# Nanobody swaps against an SgcJ/EcaC family oxidoreductase

The nanobody covered one face of a helix and the neighboring loops and strands on its target, an SgcJ/EcaC family oxidoreductase from Actinomycetes. This surface mixed charged side chains with hydrophobic patches. All structures and outcomes described here were computed, and none was measured in an experiment.

Target sequence: MTGEAARTTDTDRTRAVWATMARGWKAGSAELFASIFAEDVDFISVRGTAEKGRERVRARHALLFEGQYRDTVLEIRPDLVRHLRGGAVIVHATTRVIRPDGSSMSLTHAQAVLVEDAGAWHIAAFHNMIPAVP

Starting nanobody: QVQLQESGGGLVQAGGSLRLSCAASGTISIIDVVGWYRQAPGKERELVAGIAKSGVADYADSVKSRFTISRDNAKNTVYLQMNSLKPEDTAVYYCAADDLYNILKEYWGQGTQVTVSS

Co-folded model of the target and the binder:
Amino acid sequence: MTGEAARTTDTDRTRAVWATMARGWKAGSAELFASIFAEDVDFISVRGTAEKGRERVRARHALLFEGQYRDTVLEIRPDLVRHLRGGAVIVHATTRVIRPDGSSMSLTHAQAVLVEDAGAWHIAAFHNMIPAVP
Amino acid sequence: QVQLQESGGGLVQAGGSLRLSCAASGTISIIDVVGWYRQAPGKERELVAGIAKSGVADYADSVKSRFTISRDNAKNTVYLQMNSLKPEDTAVYYCAADDLYNILKEYWGQGTQVTVSS
Repeated sequence: MTGEAARTTDTDRTRAVWATMARGWKAGSAELFASIFAEDVDFISVRGTAEKGRERVRARHALLFEGQYRDTVLEIRPDLVRHLRGGAVIVHATTRVIRPDGSSMSLTHAQAVLVEDAGAWHIAAFHNMIPAVP
Repeated sequence: QVQLQESGGGLVQAGGSLRLSCAASGTISIIDVVGWYRQAPGKERELVAGIAKSGVADYADSVKSRFTISRDNAKNTVYLQMNSLKPEDTAVYYCAADDLYNILKEYWGQGTQVTVSS
């Protein structure tokens, strides 16, 4: 019971990052979406474009949520969650952007490095990509 | 294919105004968000303002209240009205557009020089 509860709590903490990301996306809220990134995040978009810092990520997504991502839903499936020495966590995730009609706009793979600060997890590095082979 | 052509740059005294235009041609139905970016010597390129097809706009804090972005969908042109210009606004200004259907594609203009003298 105790060990099981402790593991559930740790898993829930890292899950909150993805849940908040998806919630921000669904709401079209760039502020909420960006809140799970570290202030100095290293972010690489699906286009391979590097954005330094949470504010750059927010500004870009504010426009995207009014454009190509408007009314879409982000589905996120963490495929790998691996704790590193020093407390960082590597996550590999499969993500899908789903249009209002249910069709998939994209399927991407992401690698993220998560760090904990004051009981909250943030993404310190994020790298998104479209796999070359399905 | 989409081509973007900037115009309206030039030399202006501090406190002055300029209006940049970004005219789109080609397969214009696939153009989505259009943004104005600028790059000053020795600095990273930064988003200045952007406008969605709906007309909703967002601005960098450094230009909010001084710059206005607008979109004329009938002319396939996006404008950046720049008022109260400062020497630190000196940069090459680029327009860029997102592809509505292909998240990997973006279209860029060649850039137009804006120089603000004291």

Numbering runs sequentially along each chain and follows no antibody scheme. At the start, the binder's CDR1 and CDR2 lay against the target helix around Leu63 and Glu66, while CDR3 reached the target's Arg47, Arg60, Gln68, Met105 and Ile130. Each swap was made in the binder, on the best design so far, and compared with that design.

## D98G

With D98G in CDR3, the nanobody was predicted to bind more weakly. Asp98 had formed salt bridges with the target's Arg47 and Arg60, whereas the glycine design could not be placed with confidence. Glycine offers these arginines no countercharge and may also have loosened the loop. The starting design stayed in place.

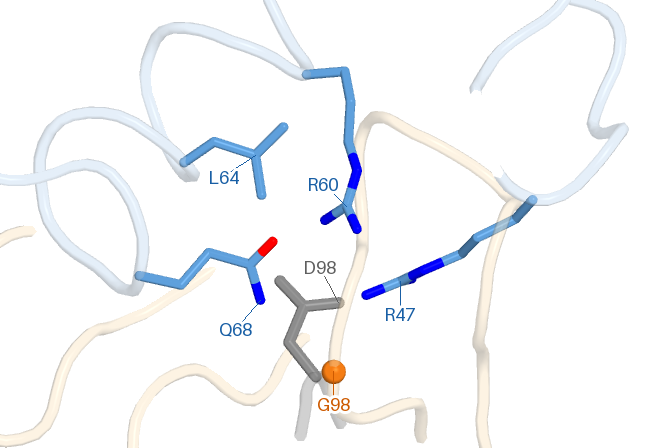
D98G is laid onto the earlier pose near target Arg47 and Arg60, with the old side chain gray, the new one orange and target residues blue. These views use one predicted model apiece and draw its polar contacts as dashes; the text follows the consensus of the predictions, so the two can differ.

## G50L

Predicted binding was far weaker after G50L in CDR2, and the swap was dropped. Gly50 had only grazed the target's Leu63, and leucine gave no reliable pose. A light contact need not mean spare room, and a branched side chain probably crowded the helix or the binder's own residues.

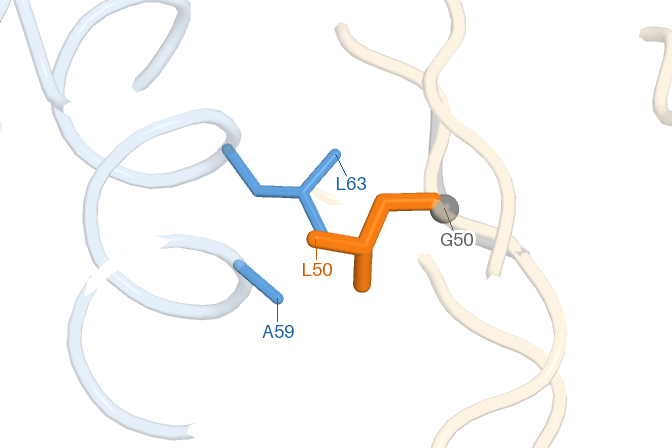
G50L is overlaid on the earlier pose beside target Ala59 and Leu63.

## E106Q

The CDR3 swap E106Q was computed to be favorable and was carried forward. Glu106 had both rested against the target's Arg47 and formed a salt bridge with it, while Gln106 kept only the packing. The contacts alone did not explain the gain. Possibly a neutral amide was easier to accommodate against an arginine already paired with the binder's Asp98.

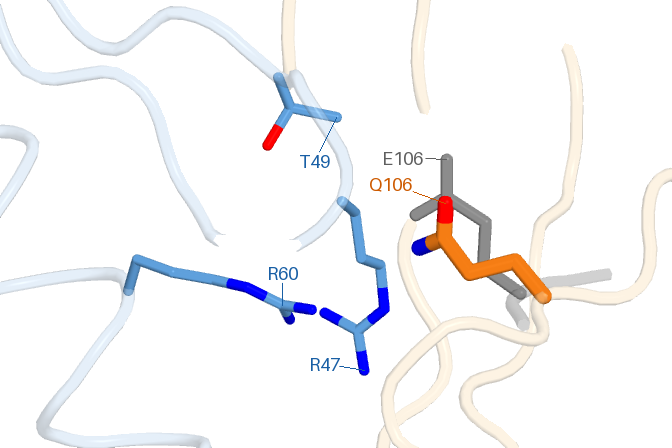
E106Q is shown with target Arg47, Thr49 and Arg60.

## Q106N

Q106N shortened the same CDR3 side chain, and predicted affinity was lower. Asn106 still lay against the target's Arg47, and the binder's Glu46 even gained a salt bridge to the target's Arg56. The cause was unclear, although the shorter amide may have fitted the arginine less well. Gln106 was retained.

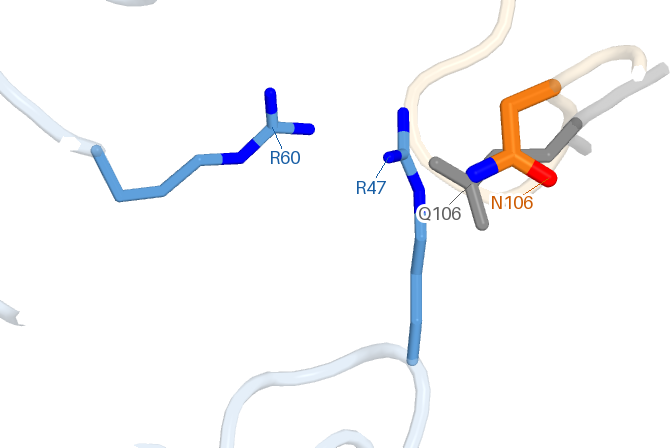
Q106N appears beside target Arg47 and Arg60.

## D98N

D98N in CDR3 was predicted to be highly damaging and was discarded. The salt bridges from Asp98 to the target's Arg47 and Arg60 gave way to an uncertain pose. Asparagine has nearly the shape of aspartate but no charge, which suggested that the charge itself mattered here.

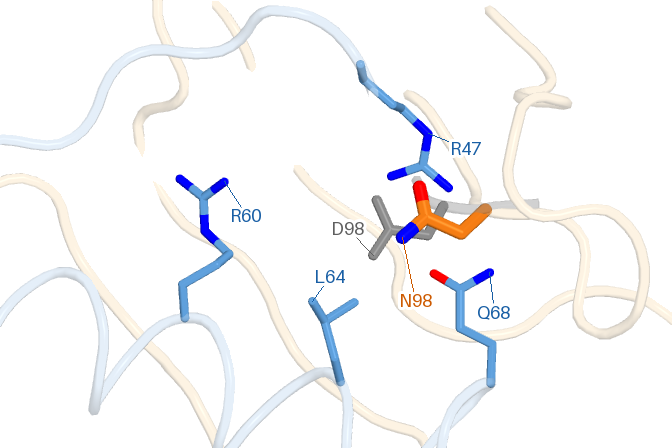
D98N is shown with target Arg47, Arg60, Leu64 and Gln68.

## V33Y

The design carrying V33Y in CDR1 was predicted to bind much more weakly, so valine stayed. Val33 had made a hydrophobic contact with the target's Leu63, but no dependable pose emerged for tyrosine. Its large, rigid ring and polar hydroxyl were probably a poor match for the space against the helix.

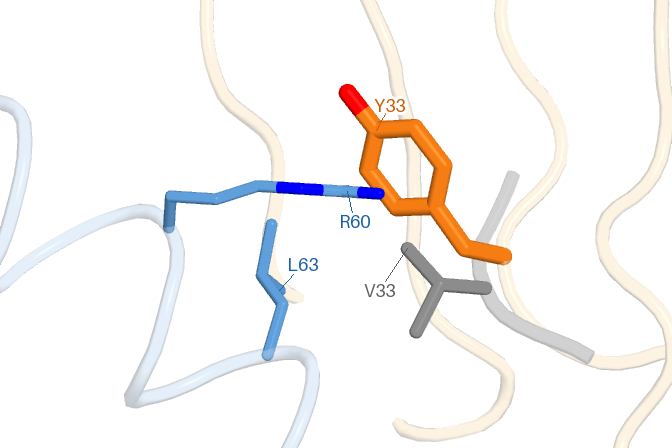
V33Y is shown near target Arg60 and Leu63.

## I103G

Replacing Ile103 in CDR3 with glycine, I103G, made predicted binding far weaker. The isoleucine had nestled against the target's Gln68 and Met105 while its backbone hydrogen-bonded to Arg47. The glycine design had no well-defined pose and was set aside. Removing the side chain probably cost both the packing and the stiffness that positioned the backbone.

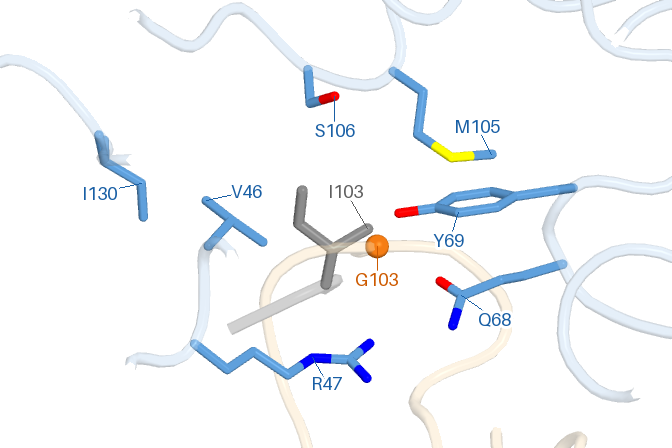
I103G is shown among target residues including Arg47, Gln68, Met105 and Ile130.

## V56R

V56R in CDR2 was predicted to be strongly advantageous and became the best design so far. Val56 had only leaned on the target's Glu66. The arginine extended along Ala62, Leu63 and Glu66 and formed a salt bridge with that glutamate. Its long hydrocarbon stem and positive tip appeared to suit a helix face with hydrophobic and acidic residues side by side.

The wider interface shifted too. The binder's Asp58 exchanged its salt bridge with the target's Arg58 for one with the target's Arg56, and framework Leu47 gained contact with the target's Thr49 and Arg60. The binder's Asp61 no longer sat near the like-charged target Glu55, while Asp98 lost its bridge to the target's Arg60.

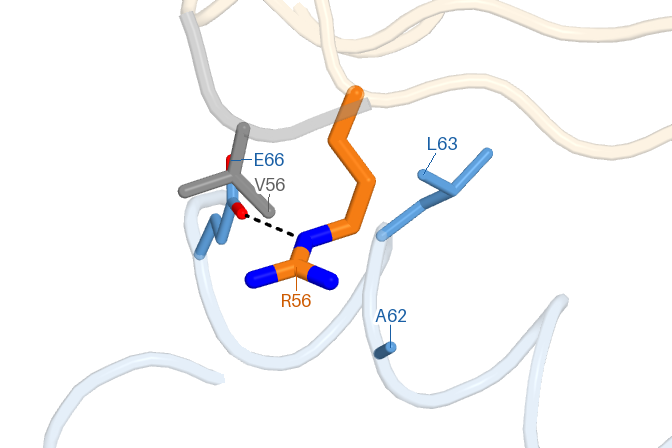
V56R is shown with target Ala62, Leu63 and Glu66.

## A57M

Predicted affinity was much lower with A57M in CDR2, and the swap was not kept. Like alanine, methionine merely brushed the target's Leu63, so its bulk added no real packing. The neighboring binder Asp58 lost its packing and salt bridge with the target's Arg60, which paired with Asp98 again. The larger residue may have disturbed how CDR2 sat.

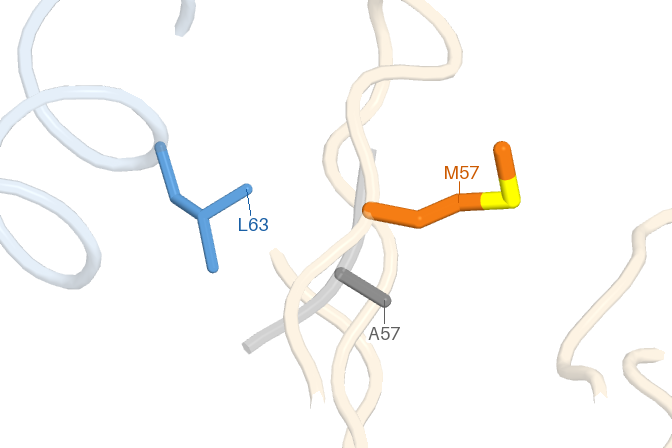
A57M appears next to target Leu63.

## Q106E

Restoring the original CDR3 glutamate through Q106E was computed to be very unfavorable. Gln106 had rested on the target's Arg47, and the glutamate design yielded no trustworthy pose. Neutral glutamine was thus preferred both before and after V56R, despite the positive charge facing it, and it remained.

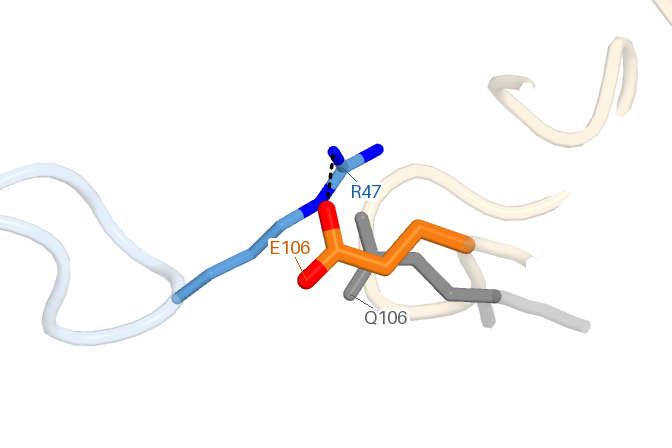
Q106E is shown beside target Arg47.

## A57V

With A57V, a smaller enlargement in CDR2, predicted binding was far weaker. Valine, like alanine, hardly touched the target's Leu63. The binder's Leu47 and Asp58 lost packing against the target's Arg60, and the binder's Arg56 came near the like-charged target Arg58. Together with methionine, this suggested that position 57 needed to be small, and alanine stayed.

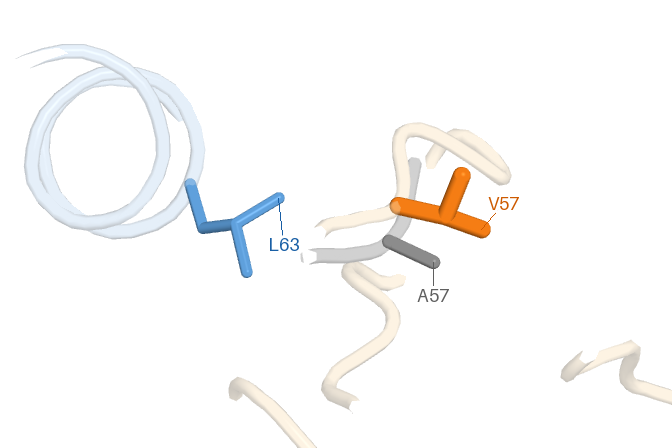
A57V is shown alongside target Leu63.

## S54E

The CDR2 swap S54E was predicted to be severely damaging and was rejected. Ser54 had hydrogen-bonded to the target's Glu66, whereas the glutamate design could not be positioned reliably. The swap removed a hydrogen-bond donor and probably set two negative charges against each other.

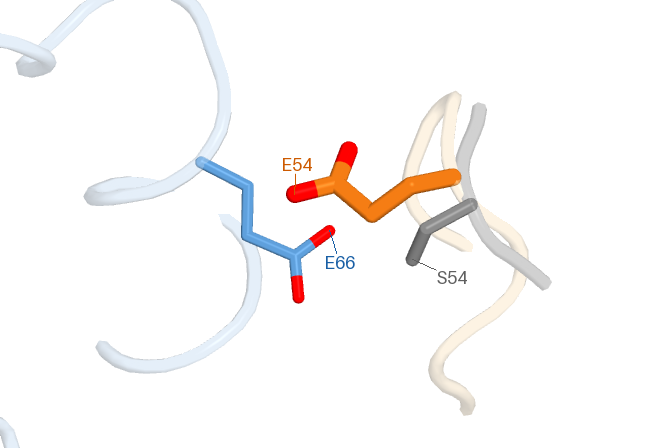
S54E is superimposed on the earlier pose near target Glu66.

## S54K

S54K put a positive charge at that CDR2 position, and the design was predicted to bind more weakly. Lysine gave up the serine's hydrogen bond to the target's Glu66, formed no salt bridge in its place, and lay near the like-charged target Arg70. With both an acid and a base nearby, the site seemed to suit a short, neutral donor. Serine was kept.

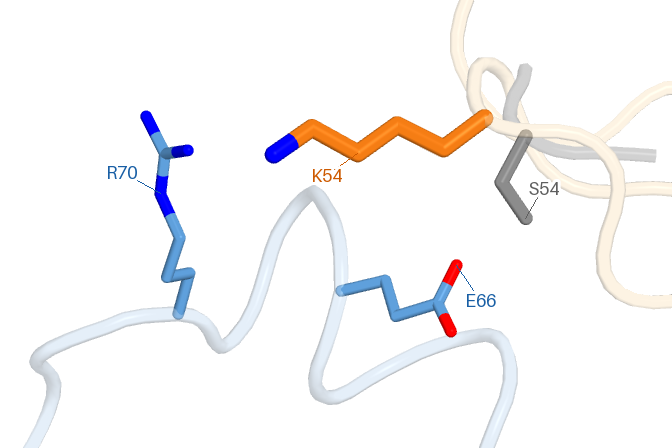
S54K is shown with target Glu66 and Arg70.

## D32P

D32P in CDR1 was predicted to be tolerated, with essentially no change in binding, and Asp32 was retained. The aspartate had contacted the target's Gly67 and hydrogen-bonded to the backbone of Gln68, while proline only skimmed Glu66 and Gly67. New packing of the binder's Ala52 on the target's Glu66, and of Asp98 on Gln68, may have compensated. The binder's Asp58 also parted from the target's Arg60, so that loss alone probably did not explain the results at position 57.

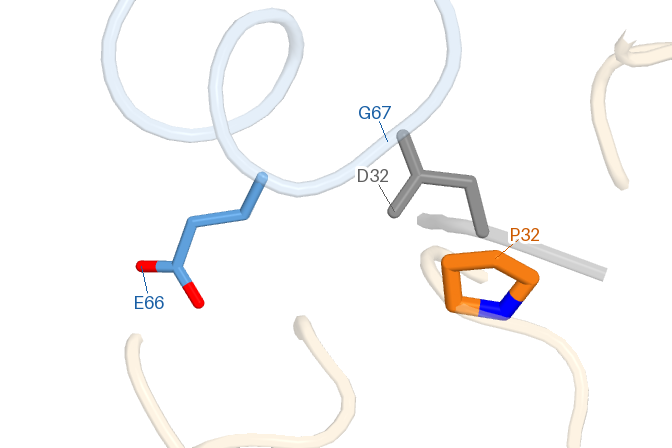
D32P is shown near target Glu66 and Gly67, with the old binder laid onto the new pose.

## V33I

Predicted binding was stronger with V33I in CDR1, which became the best design so far. Valine had reached only the target's Leu63, but isoleucine contacted Leu64 as well. Its extra carbon probably filled out this hydrophobic patch while preserving the branched shape of valine. The gain came even though the binder's Leu47 lost contact with the target's Arg60.

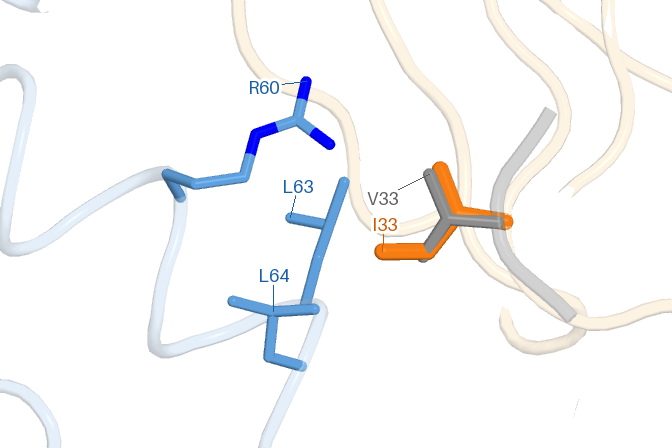
V33I is shown with target Arg60, Leu63 and Leu64.

## I33M

At the same CDR1 position, I33M was computed to be strongly unfavorable, so isoleucine remained. Methionine kept the contact with the target's Leu63 but lost Leu64, and the binder's Asp58 lost its packing and salt bridge with the target's Arg60. Given the tyrosine result too, the patch seemed to need a compact, branched shape as well as hydrophobicity.

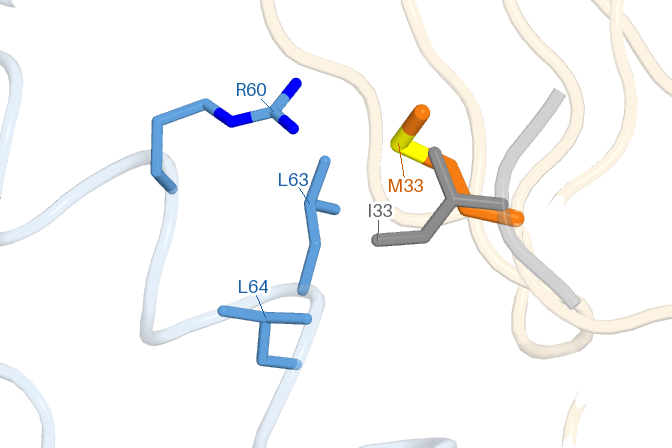
I33M appears beside target Arg60, Leu63 and Leu64.

## D98E

D98E lengthened the CDR3 acid, and predicted affinity was lower. Asp98 had by then paired only with the target's Arg47. Glutamate bridged to both Arg47 and Arg60 and hydrogen-bonded to Gln68, but the binder's Asp99 lost its backbone hydrogen bond to Gln68. The longer side chain may have gained its contacts by displacing the loop. Aspartate was kept.

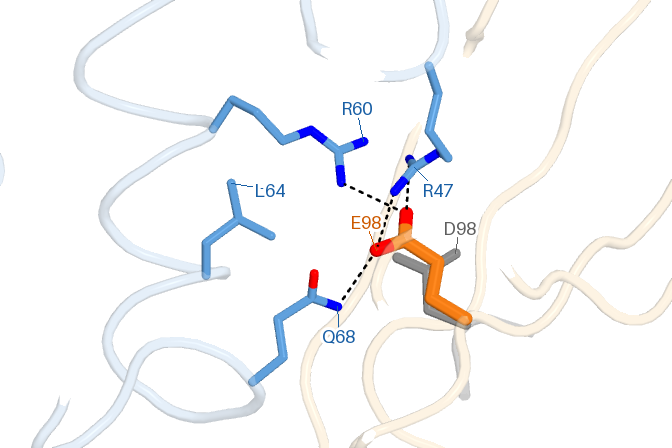
D98E is shown with target Arg47, Arg60, Leu64 and Gln68.

## V33I/V56R/E106Q

The best design overall carried V33I/V56R/E106Q. It was predicted to bind far more tightly than the starting nanobody, and its interface was modelled with confidence.

Final nanobody: QVQLQESGGGLVQAGGSLRLSCAASGTISIIDIVGWYRQAPGKERELVAGIAKSGRADYADSVKSRFTISRDNAKNTVYLQMNSLKPEDTAVYYCAADDLYNILKQYWGQGTQVTVSS

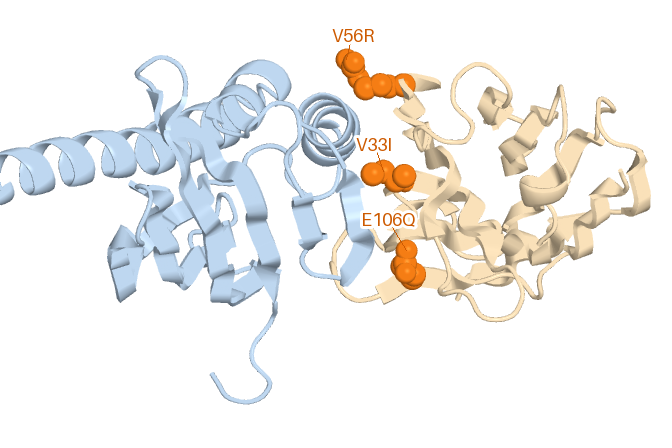
The final complex shows the target in pale blue, the binder in pale orange and the side chains that differ from the start as orange spheres.

## What the predictions favored on this target

Along the target helix, the predictions favored a compact, branched hydrophobe at binder position 33, ideally isoleucine against Leu63 and Leu64. They also favored arginine at binder position 56, lying along the helix and pairing with the target's Glu66, and serine at position 54 to hydrogen-bond to the same glutamate. The binder's Asp58 bridged to the target's Arg56 and Arg60 in the final model but was never swapped.

Around the target's Arg47, the preferred CDR3 had a short acid at position 98, a neutral glutamine at 106, and isoleucine at 103 against the target's Gln68 and Met105. Position 32 in CDR1 was more forgiving and accepted proline.

The predictions argued against added bulk at binder positions 50 and 57, tyrosine or methionine at 33, a charge of either sign at 54, and glycine at 103. They also disfavored neutralizing or lengthening Asp98 and shortening Gln106. An extra salt bridge did not guarantee stronger predicted binding, as glutamate at both 98 and 106 showed.